The target is the YlxR domain-containing protein.

Target sequence: MVRRTRAVRTCVGCRQRASVQELLRFTAVGVEGDHVLRPDPDRRLPGRGAHLHPDPACLALAQRRRAFGRALRIGGVPDTDGLARHIEASPPTSGHPDRTRVASKVGRPT

Starting minibinder sequence: PLDEDEVEEIKDFMEEGIEQFNYYMDNGLPVPDATFNFIKDAISIVKKYPKYFVGYEDRYYRLIEIVKKIRRLRNQ

Co-folded model of the target and the binder:
């Protein structure tokens, strides 16, 4: 169950505003200097979180901008592997910045 | 001083804090420490830098009342 389905948040990668339905929420778990980013696709985890388009391009932008430490108020460079694996397993959604690349596929479903 | 990205993030924090509080109240659940601490931190930042958050006074005031309510519930 989501807390507010019409909320708008900022993607920490591309900095565009989008519906929470289009964004992946995540939190940090662990100890200072050893944080891991935890996907929260159902927006159930309490406390501070951040949001990202579920797109490898936005993940890369957030890493380059060092956005995770500021947005989550944590020190060090967090382990993003779990977040990356979640994004790779997720199909693209409407409003995703790279939607047009997916739409260029000419094949019909087999 | 706060940059534009930080201001937008803190605005989102205020909205998220209210949403999390409402979720727990609507479901008759105690507010977790993580939510309470998150709300208090958001209040602290806005209180330190009020001129960046003109137009958000209603959210700020609502978060203050939320903290008071959480404290009352915990003292029962």
């Amino acid at each position: 169950m989501v807390r507010r389905t019409r909320a708008v948040r900022t993607c920490v990668g591309c900095r565009q505003r989008a519906s929470v339905q289009e964004l992946l929420r995540f939190t940090a778990v662990g100890v200072e200097g050893d944080h891991v980013l935890r996907p929260d696709p159902d927006r159930r985890l309490p406390g501070r979180g951040a949001h990202l388009h579920p797109d490898p391009a936005c993940l890369a932008l957030a890493q380059r901008r060092r956005a995770f430490g500021r947005a989550l108020r944590i020190g060090g460079v967090p382990d993003t592997d779990g977040l990356a694996r979640h994004i790779e397993a997720s199909p693209p959604t409407s409003g995703h910045p790279d939607r047009t690349r997916v739409a260029s596929k000419v094949g019909r479903p087999t | 001083p706060l940059d534009e990205d930080e201001v937008e993030e803190i605005k989102d924090f205020m909205e998220e804090g209210i949403e999390q509080f409402n979720y727990y109240m609507d479901n008759g659940l105690p507010v977790p420490d993580a939510t309470f601490n998150f709300i208090k931190d958001a209040i602290s930042i806005v209180k330190k830098y009020p001129k960046y958050f003109v137009g958000y006074e209603d959210r700020y005031y609502r978060l203050i009342e939320i903290v008071k309510k959480i404290r009352r519930l915990r003292n029962q």

All structures and binding effects here are computed, not measured.

## Step 1: Phe38Trp

Phe38Trp is predicted to bind far more loosely than the reference, meaning the best design so far. In binder helix 2, either ring rests on target Gly47 and Arg48. The contacts look alike, though the larger indole may fit poorly so near the target backbone. Phe38 stays.

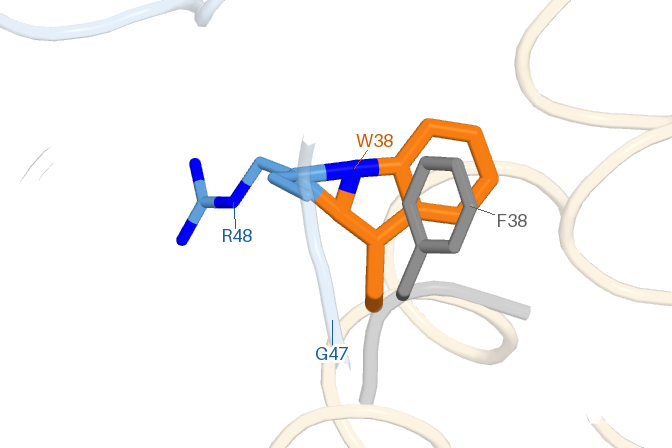
Phe38Trp beside target Gly47 and Arg48, with the old side chain gray, the new one orange and target residues blue. Dashes in these pictures mark polar contacts in a single prediction; the discussion ignores those that don't recur across predictions.

## Step 2: Asp12Thr+Pro32Val

For Asp12Thr+Pro32Val, predicted binding is sharply down. In the reference, helix 1's Asp12 lies against target Arg9 and forms a salt bridge with target Arg17, while loop residue Pro32 meets target Pro46. The variant cannot be placed reliably, and neither substitution can be singled out. Both are dropped.

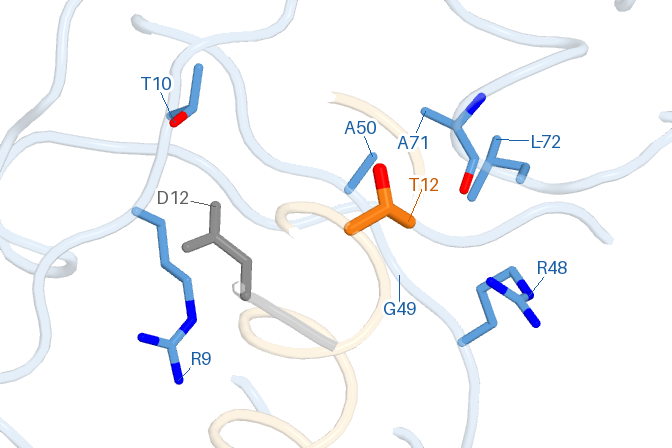
Asp12Thr, overlaid on the reference pose, near target Arg9, Thr10 and Arg48.

## Step 3: Asp12Tyr

Asp12Tyr is expected to strongly disfavor complex formation. Tyrosine still touches target Arg9 but loses the bridge to target Arg17. Binder Asp5, Glu19 and Asp41 also lose contacts, suggesting that the small acid helps seat the wider interface. Asp12 stays.

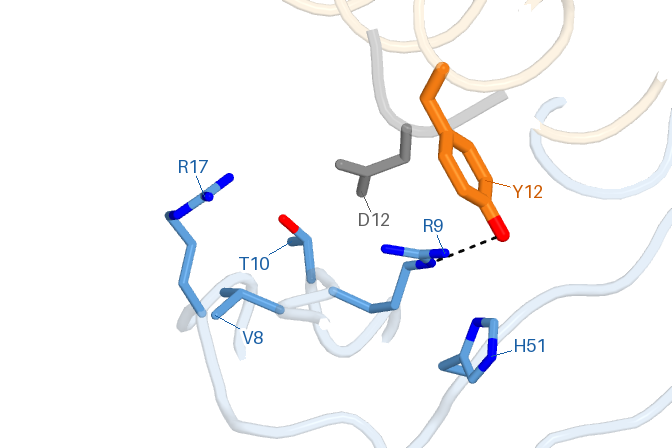
Asp12Tyr among target Arg9, Thr10 and Arg17.

## Step 4: Asp26Glu+Lys69Glu

Against the reference, Asp26Glu+Lys69Glu is computed to be equivalent. These positions, in binder helices 1 and 3, make no lasting target contact before or after, which probably explains the tolerance. Neither substitution is kept.

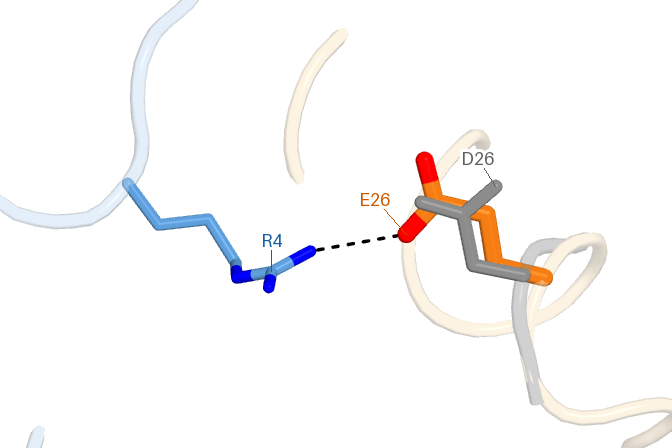
Asp26Glu with target Arg4.

## Step 5: Ile45Ser

Carrying Ile45Ser, the modelled complex appears more stable than the reference. Isoleucine in helix 2 leans on target Arg73, whereas the smaller, polar serine only grazes it. The contacts alone do not explain the gain. This variant becomes the reference.

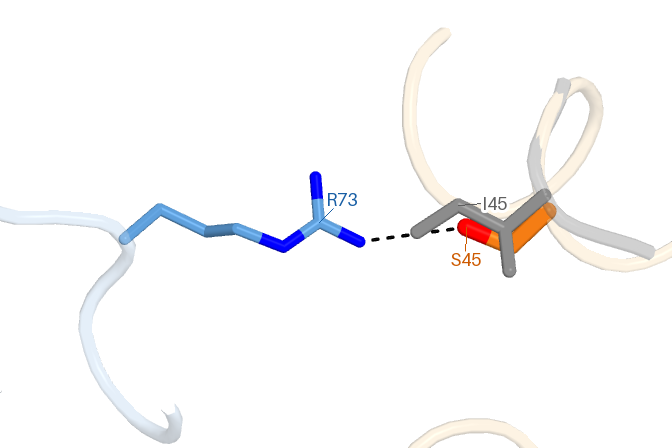
Ile45Ser next to target Arg73.

## Step 6: Phe13Gly+Tyr23Phe

Phe13Gly+Tyr23Phe is flagged in the predictions as looser than the reference. Binder Phe13 brushes target Arg48, Gly49 and Ala71, contacts that glycine gives up. Binder Phe23 keeps tyrosine's contact with target Arg3 and adds target Met1. Glycine may destabilize helix 1, but the two effects are not separated. Both are dropped.

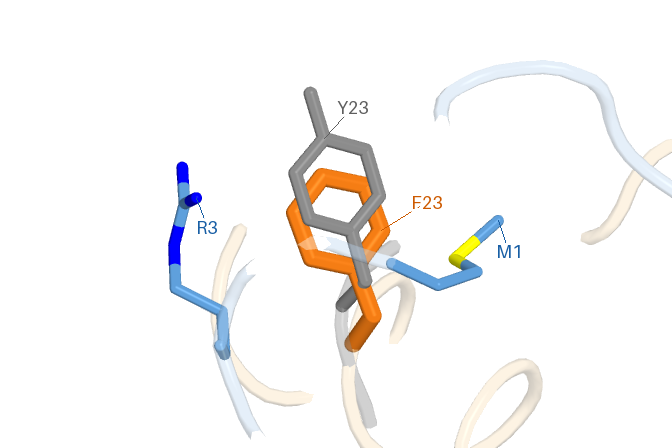
Tyr23Phe beside target Met1 and Arg3.

## Step 7: Asp26Phe+Phe38Lys

The computed call for Asp26Phe+Phe38Lys is a steep fall in binding. In the current reference, Asp26 touches target Met1 and Phe38 covers target Gly47 and Arg48. The variant has no dependable pose. Removing an acid and adding a lysine plausibly clashes with the target's positive charge, and the pair is discarded.

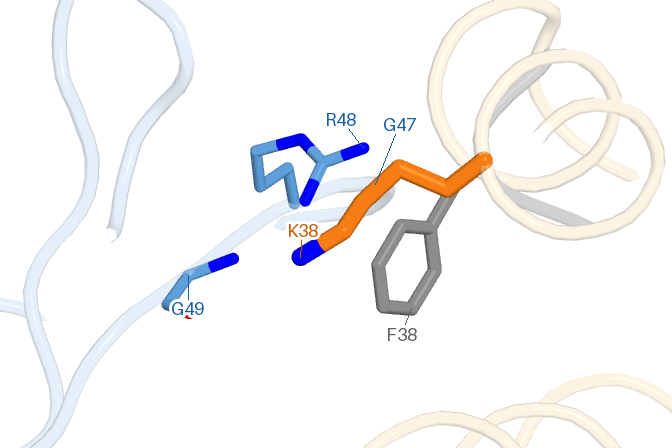
Phe38Lys, overlaid on the reference pose, near target Gly47, Arg48 and Gly49.

## Step 8: Glu8Met+Phe13Asp

Glu8Met+Phe13Asp is predicted to favor complex formation. In binder helix 1, position 8 trades its salt bridge with target Arg17 for packing against that residue. Position 13 replaces a glancing aromatic contact with a bridge to target Arg48, where a polar group may be more at home. Either could drive the gain, and both enter the reference.

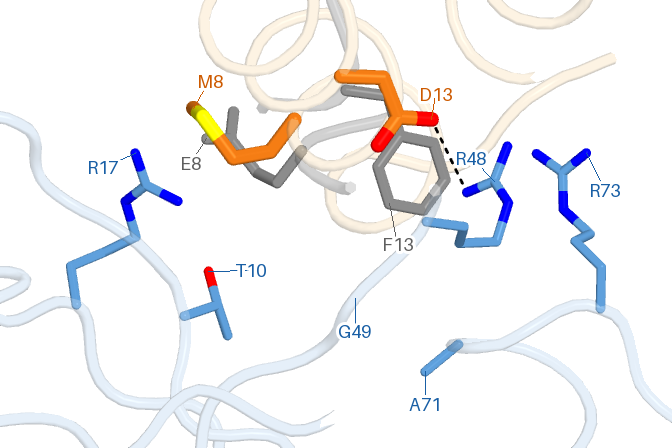
Glu8Met+Phe13Asp with target Thr10, Arg17, Arg48 and Arg73.

## Step 9: Gln20Asn

Compared with the reference, Gln20Asn is computed to be far worse. Helix 1's Gln20 lies over target Pro46 and Gly47 and hydrogen-bonds to the latter's backbone. Asparagine holds no stable contact, probably because its amide, on a chain one carbon shorter, cannot reach. Binder Glu16 also loses its bridge to target Arg43. Gln20 stays.

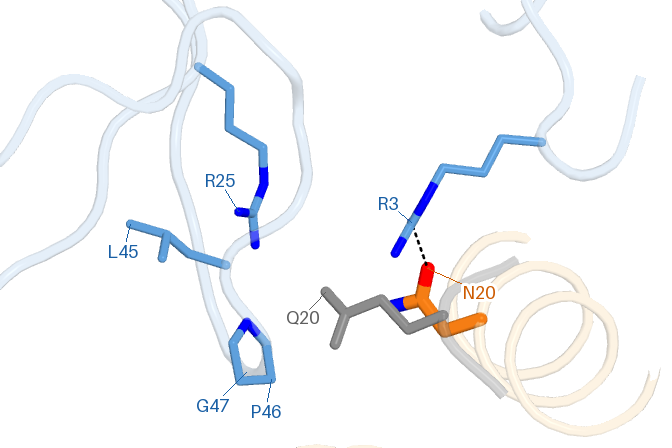
Gln20Asn near target Pro46 and Gly47.

## Step 10: Glu6Asp+Glu16Tyr

With Glu6Asp+Glu16Tyr, the modelled complex appears far less stable. In the reference's helix 1, Glu6 rests on target Arg70 and Glu16 pairs with target Arg9, Arg25 and Arg43. Losing the acid in that cluster is a plausible cause, but the substitutions come together and the new pose is uncertain. Neither is kept.

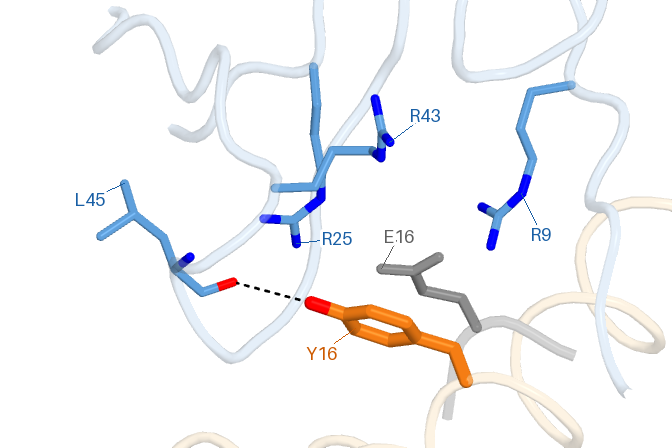
Glu16Tyr among target Arg9, Arg25 and Arg43.

## Step 11: Tyr24Arg+Pro32Leu

Tyr24Arg+Pro32Leu is predicted to bind much more loosely than the reference. Arginine in helix 1 loses tyrosine's faint contact with target Arg44 and Pro46, while leucine in the loop still meets target Pro46. Charge repulsion or a more flexible loop could be responsible. Both are dropped.

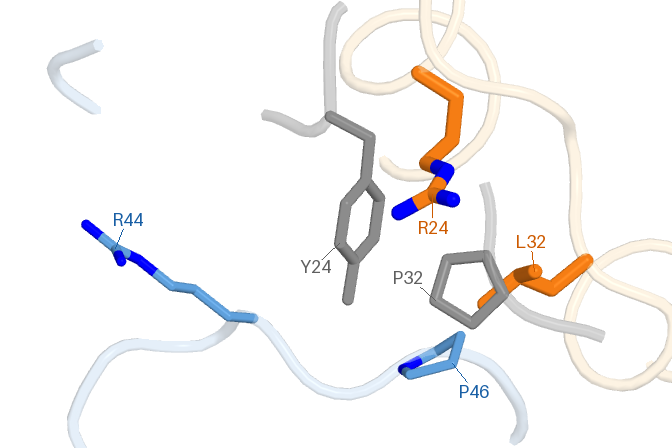
Tyr24Arg+Pro32Leu with target Arg44 and Pro46.

## Step 12: Met8Trp+Ala34Tyr

For Met8Trp+Ala34Tyr, expected binding is far down. The reference sets Met8 against target Arg17 and helix 2's Ala34 against target Pro46. Both replacements add bulk and might crowd the interface, but no trustworthy pose is available to show it. The pair is discarded.

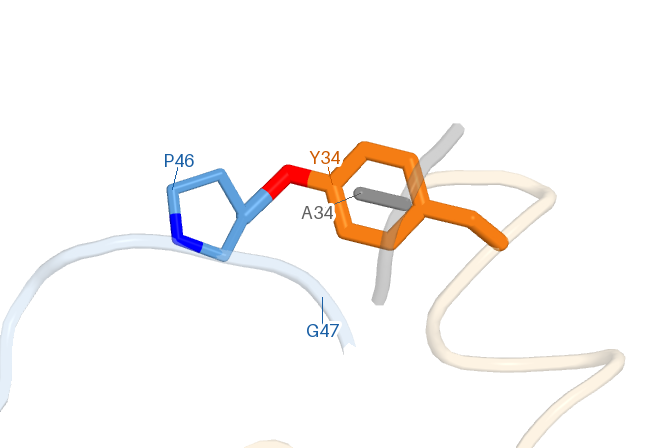
Ala34Tyr beside target Pro46 and Gly47.

## Step 13: Glu15Asp+Asp26Glu

Glu15Asp+Asp26Glu is expected to leave complex formation unaffected. Both helix 1 positions stay acidic and peripheral: position 15 still skims target Arg9 but leaves target Arg4, and position 26 loses a marginal contact with target Met1. The reference stands.

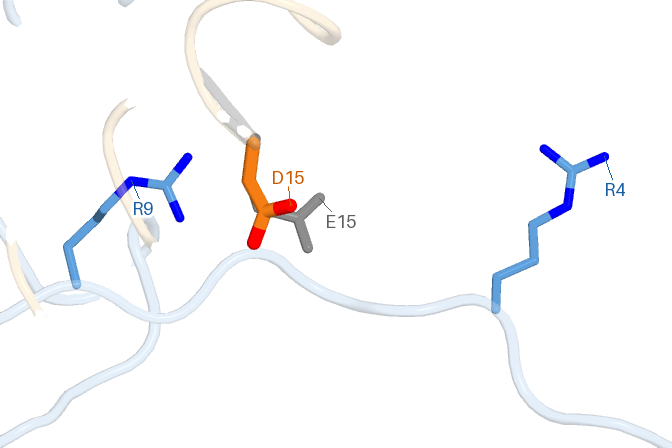
Glu15Asp near target Arg4 and Arg9.

## Step 14: Met8Trp+Ala34Thr

Against the reference, Met8Trp+Ala34Thr is computed to be worse. The new side chains retain contact with target Arg17 and Pro46, respectively, and binder Thr35 gains a hydrogen bond to the target's Gly47 backbone, so the contacts do not explain the decline. It is milder than in step 12, which differs only at position 34, suggesting limited room there. Neither substitution is kept.

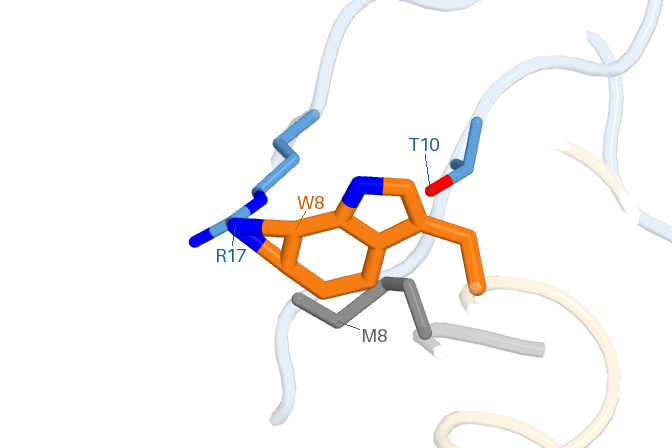
Met8Trp beside target Thr10 and Arg17.

## Step 15: Asp13Asn

Carrying Asp13Asn, the modelled complex appears about as stable as the reference. The neutral amide gives up the bridge to target Arg48 and only brushes it, so charge at binder position 13 seems dispensable. Asp13 stays.

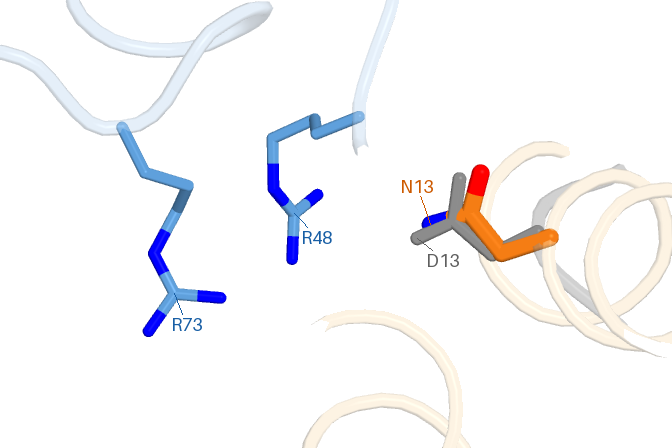
Asp13Asn with target Arg48 and Arg73.

## Step 16: Asp13Glu

Asp13Glu is predicted to be practically indistinguishable from the reference. The longer acid bridges to target Arg73 as well as Arg48, yet the added pairing brings no evident benefit. Asp13 again stays.

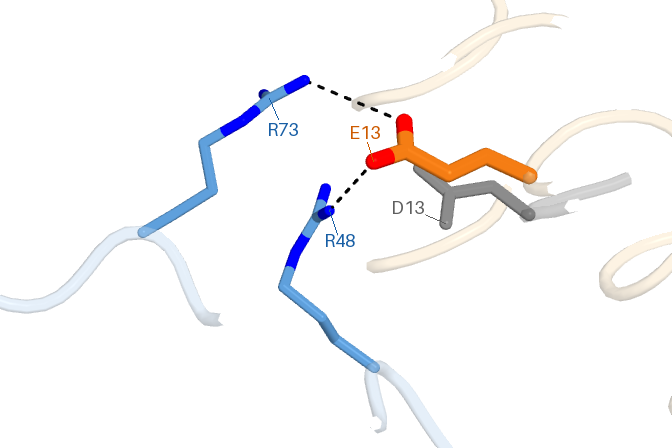
Asp13Glu with target Arg48 and Arg73.

## Step 17: Glu9Phe+Ser45Ile

The computed call for Glu9Phe+Ser45Ile is that binding is up. Position 9 in binder helix 1 exchanges a bridge to target Arg70 for packing against target Val12, Arg70 and Ala71, and Ile45 again leans on target Arg73. Binder Glu4 and Asp5 gain bridges to target Arg15 and Arg70, respectively, while Met8 shifts from target Arg17 to Thr10.

Since serine outperforms isoleucine in step 5, the ring covering a nonpolar patch is the likelier cause, though it is not tested alone. Both substitutions enter the reference.

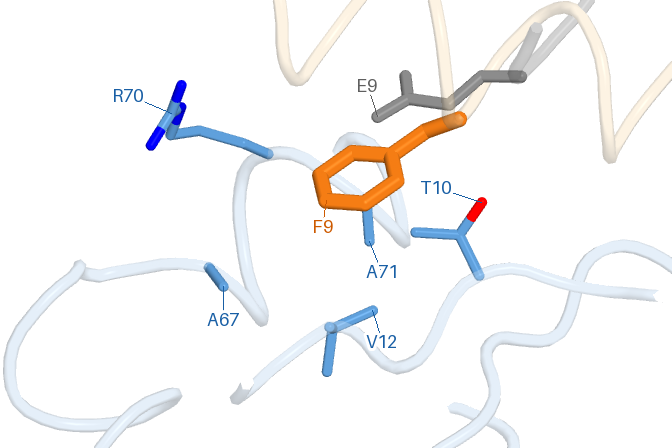
Glu9Phe among target Val12, Arg70 and Ala71.

## Step 18: Asp5Ile+Glu16Arg

Asp5Ile+Glu16Arg is predicted to strongly disfavor complex formation. Binder Ile5 still touches target Arg15 but loses aspartate's bridges to target Arg15 and Arg70. Binder Glu16 pairs with target Arg3, Arg9, Arg25 and Arg43, whereas arginine puts positive charge beside target Arg9 and Arg25. Lost attraction and new repulsion may both contribute, and the pair is dropped.

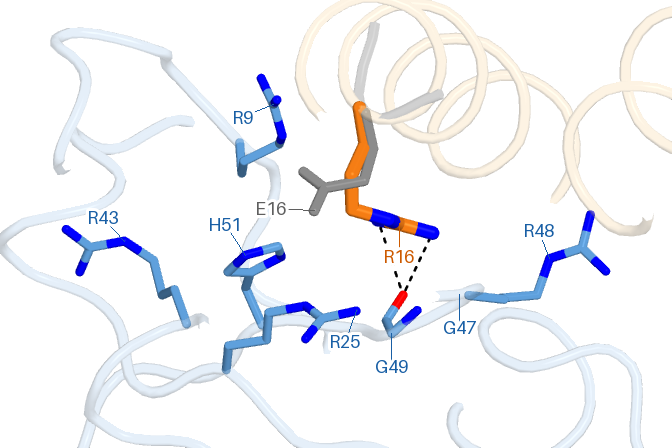
Glu16Arg among target Arg9, Arg25 and Arg43.

## The final design

The best design overall comes from step 17. It differs from the start by Glu8Met+Glu9Phe+Phe13Asp and is predicted to bind far better, with a confidently modelled interface.

Final sequence: PLDEDEVMFIKDDMEEGIEQFNYYMDNGLPVPDATFNFIKDAISIVKKYPKYFVGYEDRYYRLIEIVKKIRRLRNQ

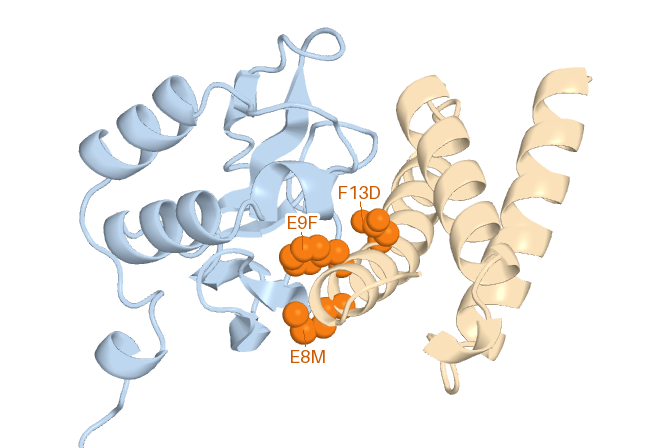
The whole final complex, target pale blue and binder pale orange, with Glu8Met, Glu9Phe and Phe13Asp as orange spheres.

The predictions favor an acidic helix 1 facing the target's arginines, with Asp12 best supported and Asp5 and Glu16 implicated by paired substitutions. They also favor Gln20, long enough to reach the target's Gly47 backbone, and Phe38 over target Gly47 and Arg48.

Paired substitutions further suggest phenylalanine at binder position 9, near target Val12 and Ala71, and Pro32 with a small residue at 34 against target Pro46. Binder position 13 accepts aspartate, asparagine or glutamate, while the separate value of Met8 and the best choice at 45 remain unsettled.

The predictions argue against adding positive charge near the target's arginines, shortening Gln20, or introducing larger aromatic side chains at binder positions 12, 34 and 38.